# Holding the strands of ribosomal protein bL21 with a nanobody

A surface made of β-strands poses a mixed chemical problem. Nonpolar side chains lie beside charged ones, and a binder must repay every polar group it takes out of water with a suitable partner. The target here, large ribosomal subunit protein bL21 from Mycoplasmatota, offers such a surface to a 126-residue nanobody. All structures and binding outcomes described here come from computation, not from measurement.

Target sequence: MFAIIETGGKQYRVQENDVLYIERLVADENSEVVFDKVLMLNDKIGSPYVEGAKVKALVEKHGKNKKIIVYKYKSKKNYHKKQGHRQPYTKVQITAIEG

Starting nanobody: EVQLVESGGGLVQPGGSLRLSCAASGRTSSLNDMAWYRQAPGKGRELVAGISKGGIPNYADSVKGRFTISRDNAKNTLYLQMNSLRPEDTAVYYCAALTRRIIGGLRPPEDDYDYWGQGTLVTVSS

Modelled complex:
């Protein structure tokens, strides 16, 4: 059973037990979150969302990616390229796909 | 649970070759991505190579073209063929595995690997 969900402005094709790294959610670690923006569920295509479809997930942790080298690979003497530029994420595990 | 046991480490001269093996046992039907990591004395552990369940490899830049990762899913064994060895390849080599599919990243980060072997020492020295 597959679903395509939208969260944080991105789409993910997910199955039960998948681990997703997504845009940071406001949720406690070890809590359940529900994704109700389901664009597709198996053969059902949403308009824009599949009515009644839900994807449940467990929040495992929040974190930040390692720095993103956006502004310099050599300029500024390459010092400080690691400082303070990290993208927040939430790691979740898909626990159920319902619909 | 999955248990991982590395073998094949040893002393080898610069320019030499060595083949590492990692045997997986336990609930091996749930294995997904596997990887080789290494840790040189006094340094942090770093990725050497990873391979998906489907056999798609990825390599650290420092070993690309010299090392080849492969896996035999029927035997639940991971391999690392190391050619053109250099003294800087001296390290303890660890086998790692995970059992969940990772979405939203290019390759699993180190802390997503749930299972680790005890390591096998590779020394590249005259």
């Amino acid at each position: 059973m597959f679903a395509i969900i939208e969260t944080g402005g991105k789409q993910y094709r997910v199955q039960e037990n998948d681990v997703l790294y997504i845009e940071r959610l406001v949720a406690d670690e070890n809590s359940e979150v529900v994704f109700d923006k389901v664009l597709m569920l198996n053969d059902k295509i949403g308009s824009p969302y599949v009515e009644g479809a839900k994807v449940k997930a467990l929040v495992e942790k929040h974190g930040k990616n390692k720095k993103i080298i956006v502004y310099k690979y050599k300029s500024k003497k390459n010092y400080h390229k690691k400082q303070g530029h990290r993208q927040p994420y939430t790691k979740v595990q898909i626990t159920a796909i319902e619909g | 649970e999955v248990q991982l046991v590395e073998s094949g480490g040893g002393l080898v001269q610069p320019g030499g070759s060595l083949r590492l093996s990692c045997a997986a046992s336990g609930r091996t039907s749930s294995l997904n991505d596997m990887a080789w990591y290494r840790q040189a004395p006094g340094k942090g552990r770093e990725l050497v190579a990873g391979i998906s369940k489907g056999g798609i490899p990825n390599y650290a830049d420092s070993v690309k073209g010299r090392f080849t990762i492969s896996r035999d899913n029927a035997k639940n064994t991971l391999y690392l063929q190391m050619n053109s060895l250099r003294p800087e390849d001296t390290a303890v080599y660890y086998c790692a595995a995970l059992t969940r599919r990772i979405i939203g990243g290019l390759r699993p980060p180190e802390d997503d690997y749930d299972y680790w072997g005890q390591g096998t020492l590779v020394t590249v020295s005259s």

Residues are numbered sequentially along each chain, without an antibody numbering scheme. Each mutant is made from the running best, initially the starting nanobody, and compared with it.

## CDR3 and the target's aromatic side chains

In the P109L mutant, the predicted interaction with the target is greatly strengthened. The starting nanobody cannot be placed reliably on the target, whereas the mutant rests L109, in its CDR3 loop, against target Y21. Leucine may help by covering the ring or by freeing a backbone that proline constrains. P109L is carried forward.

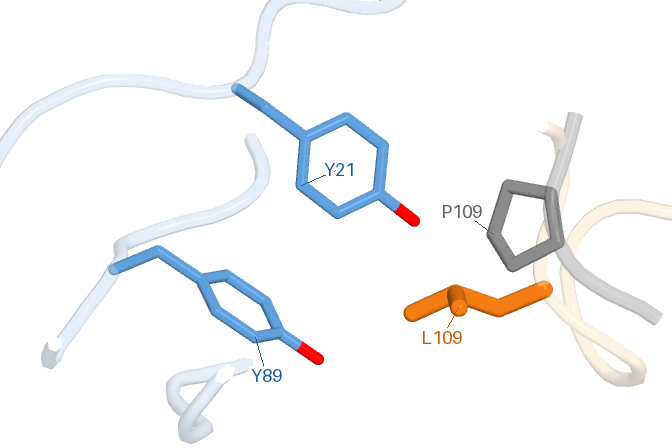
P109L is shown with target Y21 and Y89, with the old side chain in gray, the new one in orange and target residues in blue. Only one of the repeated predictions is pictured each time, with dashes for its possible hydrogen bonds; the discussion ignores those that don't recur across predictions.

In terms of predicted binding, G104Y/L109V is a long step backward from the running best. Binder G104 grazes target Y12 and Y21, and L109 leans on the latter, but the mutant has no dependable placement. Tyrosine may crowd the loop, or valine may be too short; the two effects cannot be separated.

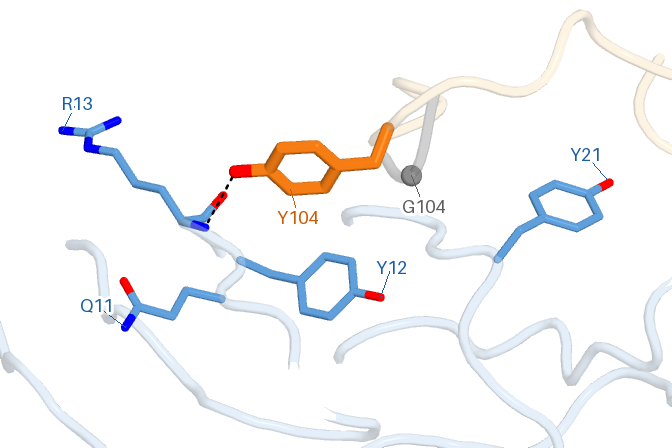
G104Y is shown with target Q11, Y12, R13 and Y21.

## Polar and nonpolar contacts across the strands

According to the prediction, D112N makes the binder much worse at holding the target. Binder D112 touches and hydrogen-bonds to target Y21 and forms a salt bridge with target K91. With asparagine, no convincing complex forms. Since the size barely changes, the negative charge is probably what matters.

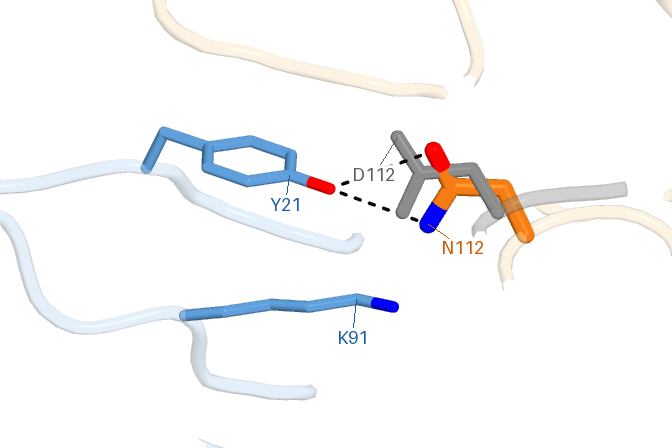
D112N is shown with target Y21 and K91.

If I102P is introduced, binding is expected to weaken sharply. Binder I102 lies against target V19 and Y21, and with proline the binding mode becomes uncertain. Proline offers less nonpolar reach and may bend this stretch of CDR3 away from the target strand.

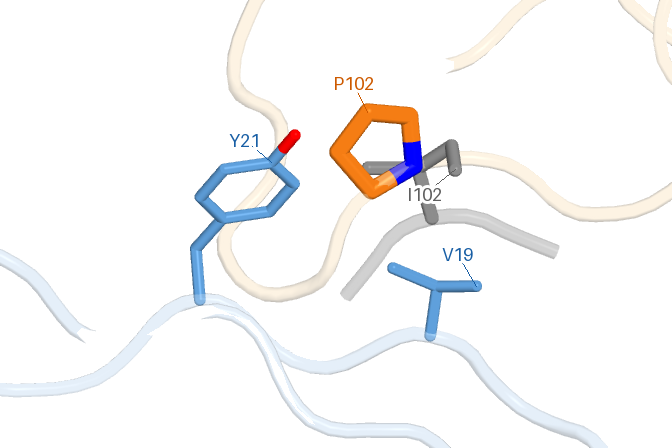
I102P, laid onto the earlier design's pose, is shown with target V19 and Y21.

For R100T, the computed verdict is a severely impaired binder. Binder R100 rests on target V19, forms a salt bridge with E60 and hydrogen-bonds to Q93, despite the like charge of target K91 nearby. The mutant has no settled position, plausibly because threonine is short and uncharged.

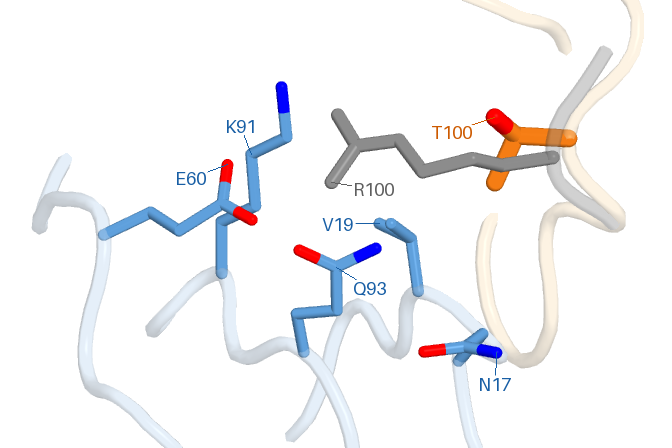
R100T is shown with target N17, V19, E60, K91 and Q93.

The predicted effect of I102L/L109P on binding is strongly detrimental. Both original side chains touch target Y21, with I102 also meeting target V19, and the mutant cannot be placed with confidence. Restoring the starting proline may be enough to explain this, so the cost of leucine at 102 remains unknown.

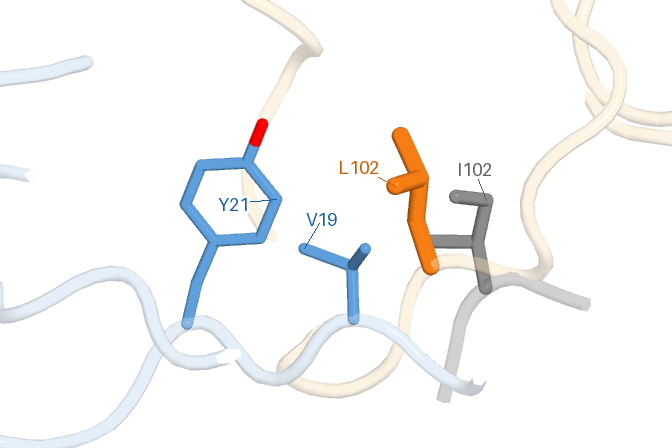
I102L is shown with target V19 and Y21.

## Around target Y21

In the L109I mutant, the modelled interaction is roughly preserved. Isoleucine only brushes target Y21, where leucine makes fuller contact, suggesting that the position tolerates some variation in nonpolar shape. The running best keeps leucine.

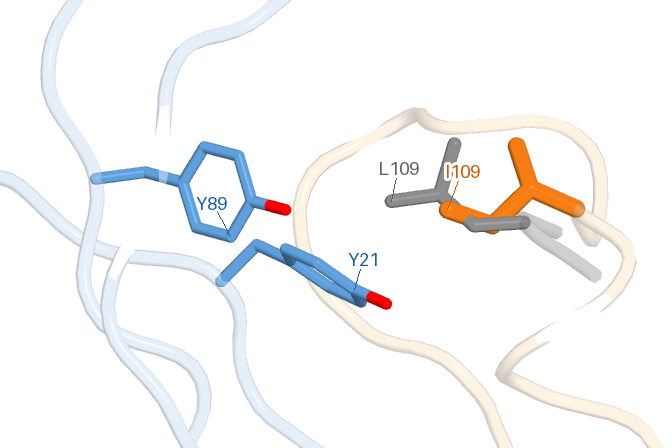
L109I is shown with target Y21 and Y89.

For predicted binding, G105I is a large improvement over the running best. Binder G105 has no lasting contact with the target, while isoleucine settles against target Y21. It probably buries more nonpolar surface, and its β-branched shape may also favor an extended backbone. G105I is carried forward.

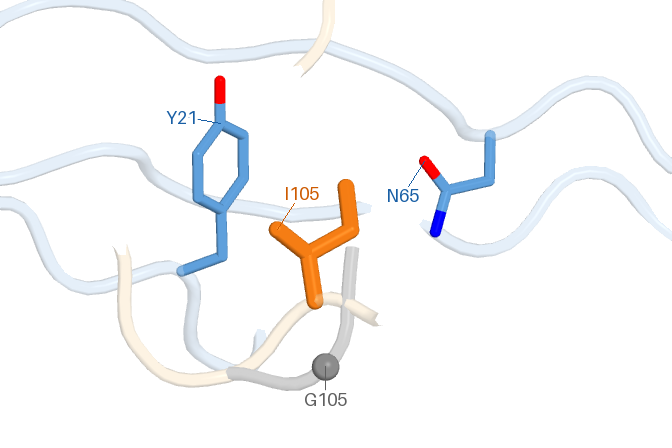
G105I is shown with target Y21 and N65.

The prediction is that I105N/D112R leaves the binder far less able to hold the target. Both original residues touch target Y21, and D112 pairs with target K91; the mutant has no reliable bound arrangement. Making a nonpolar contact polar and reversing a charge beside lysine could each be responsible.

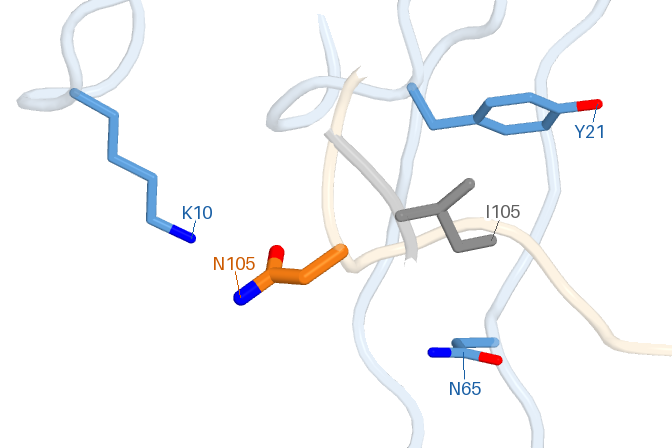
I105N is shown with target K10, Y21 and N65.

## Near target K61 and K91

With L109F/D111E, binding is expected to stay about the same. Phenylalanine takes over leucine's contact with target Y21. At CDR3 position 111, glutamate keeps aspartate's salt bridge to target K61 and also lies against that lysine. Both substitutions conserve the existing chemistry, and the running best is unchanged.

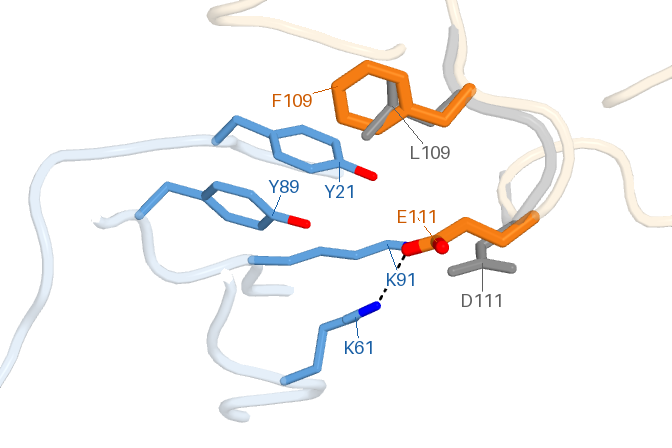
L109F/D111E is shown with target Y21, K61, Y89 and K91.

The computed verdict on D111T/D112T is a much poorer binder. The aspartates pair with target K61 and K91, respectively, and with threonines the complex is no longer well defined. Lost charge is a likely cause, although D112N suggests that the change at 112 could suffice.

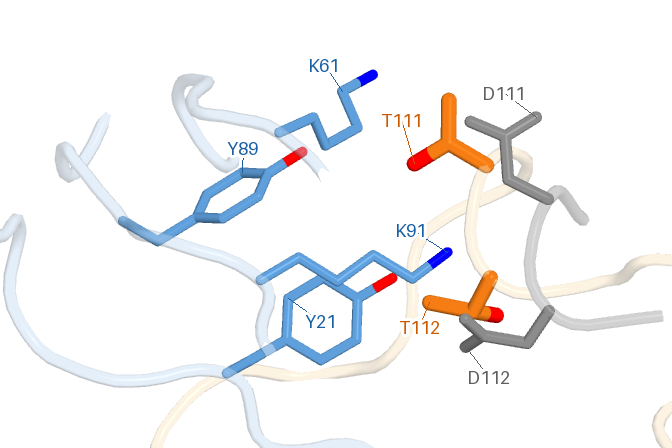
D111T/D112T is shown with target Y21, K61, Y89 and K91.

The effect of D111Y on modelled binding is detrimental. Tyrosine lies against target K61 and K91 and hydrogen-bonds to target Y89, but gives up the salt bridge to K61. The new contacts apparently do not repay the loss of a negative charge beside these lysines.

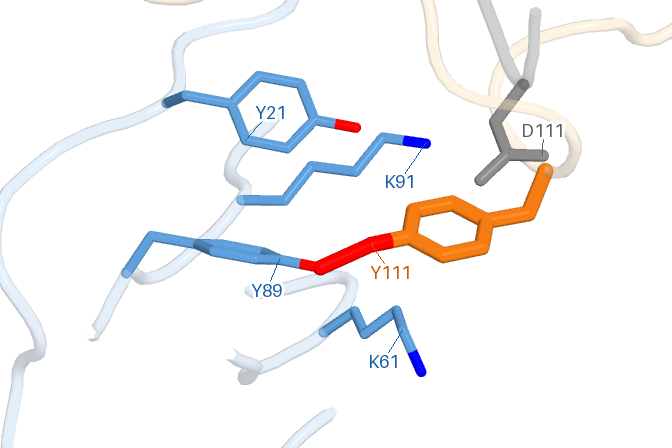
D111Y is shown with target Y21, K61, Y89 and K91.

In the R100W/I105Q mutant, the predicted interaction is greatly weakened, and no trustworthy placement emerges. Tryptophan cannot reproduce arginine's salt bridge to target E60, and glutamine brings a polar amide to where isoleucine meets target Y21. Either could account for the loss.

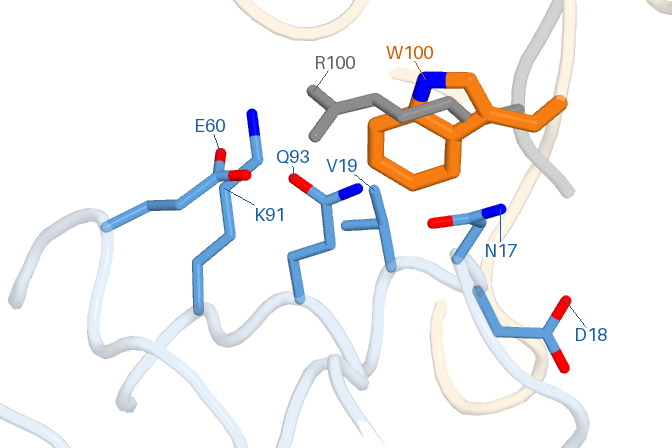
R100W, laid onto the earlier design's pose, is shown with target N17, D18, V19, E60, K91 and Q93.

In terms of computed binding, D111E alone is neither a gain nor a loss. Aspartate pairs with target K61, while the longer glutamate also reaches target K91. The added attraction may be offset by the cost of ordering a more flexible side chain. This mutant does not replace the running best.

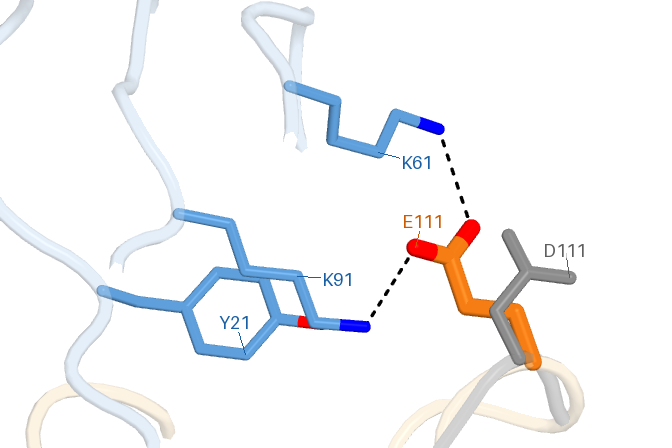
D111E is shown with target Y21, K61 and K91.

## CDR1 and the flanks of CDR3

By the prediction, N32Y makes the binder no better or worse at holding the target. Neither asparagine nor tyrosine at this CDR1 position keeps a contact with the target, which probably explains the indifference. The substitution is not kept.

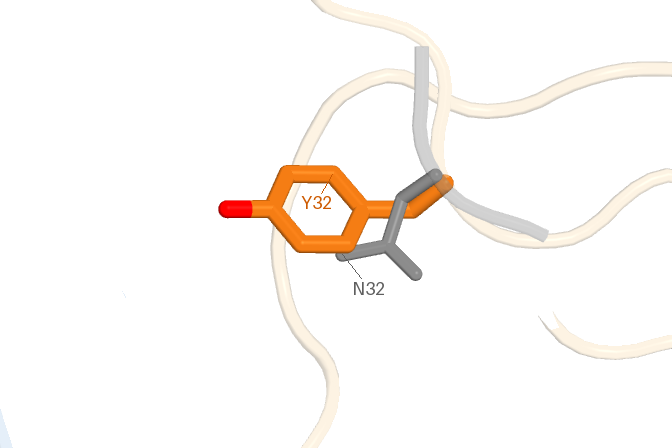
N32Y is shown with no target residue close enough to be drawn.

If L98A/D111E is introduced, binding is predicted to improve. Binder position 98, in CDR3, makes no persistent target contact as leucine or alanine, while E111 again adds target K91 to the pairing with K61. Contacts also appear elsewhere: binder R101 hydrogen-bonds to the backbone of target R13, binder I103 meets target V14, and binder I105 meets target K10.

Because D111E alone is neutral, the gain seems to need L98A, either by itself or together with the glutamate. A smaller side chain may let the loop settle differently, though the contacts do not show how. Both substitutions are carried forward.

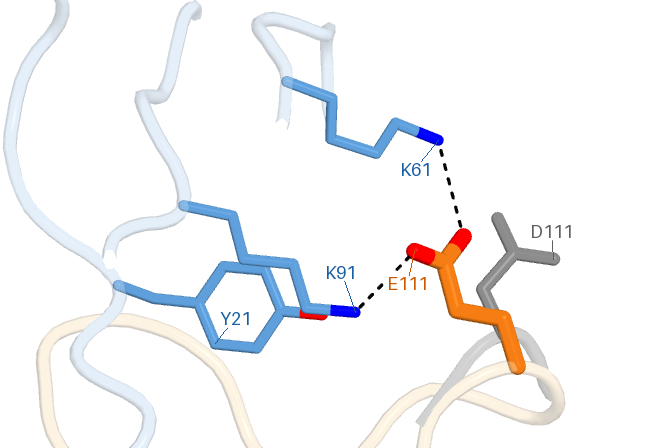
D111E is shown with target Y21, K61 and K91.

For R100Y/R101K, the predicted verdict is a heavily impaired binder. In the running best, R100 engages target V19, E60 and Q93. Binder R101 forms a salt bridge with target D18 and hydrogen-bonds to the target backbone at R13 and V19. The mutant finds no clear binding mode. Tyrosine removes a charge, while lysine keeps one but lacks arginine's broad hydrogen-bonding group, and either change could matter.

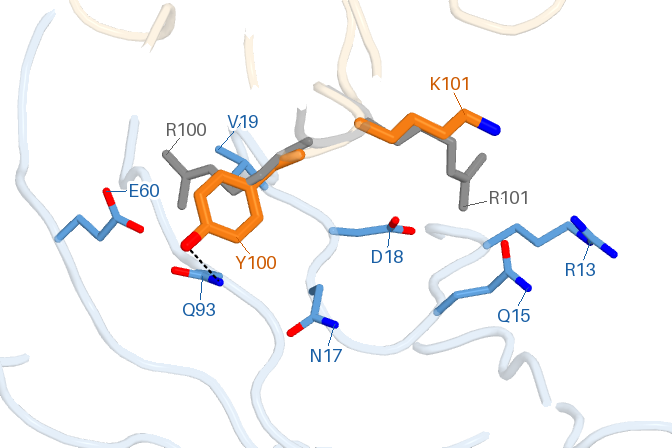
R100Y/R101K is shown with target R13, Q15, N17, D18, V19, E60 and Q93.

## The interface as a whole

The best design overall carries L98A/G105I/P109L/D111E. It is predicted to bind far better than the start, with a confidently modelled interface.

Final nanobody: EVQLVESGGGLVQPGGSLRLSCAASGRTSSLNDMAWYRQAPGKGRELVAGISKGGIPNYADSVKGRFTISRDNAKNTLYLQMNSLRPEDTAVYYCAAATRRIIGILRPLEEDYDYWGQGTLVTVSS

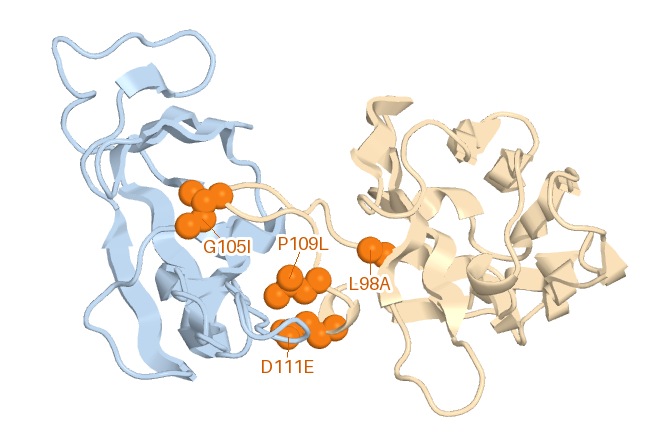
The whole final complex is shown with the target in pale blue, the binder in pale orange and the side chains that differ from the start as orange spheres.

The predictions favor a CDR3 that runs alongside a target strand and surrounds target Y21. Binder R101, I103 and I105 form backbone hydrogen bonds along the strand bearing target V19 and Y21, while binder I102, I105, L106 and L109 gather around that tyrosine. Isoleucine is the favored choice among those tried at 102 and 105. Position 109 accepts leucine, isoleucine or, alongside D111E, phenylalanine.

Around this nonpolar center, the predictions favor complementary charges: arginines at 100 and 101 facing target E60 and D18, aspartate at 112 facing target K91, and either acid at 111 facing target K61. Alanine at 98 is favored in combination with E111, despite making no steady contact itself. They argue against proline at 102 or 109, glycine at 105, and removing the charge at 100, 111 or 112. Polar side chains at 105 also look unpromising, though they appear only in mutants that carry another substitution.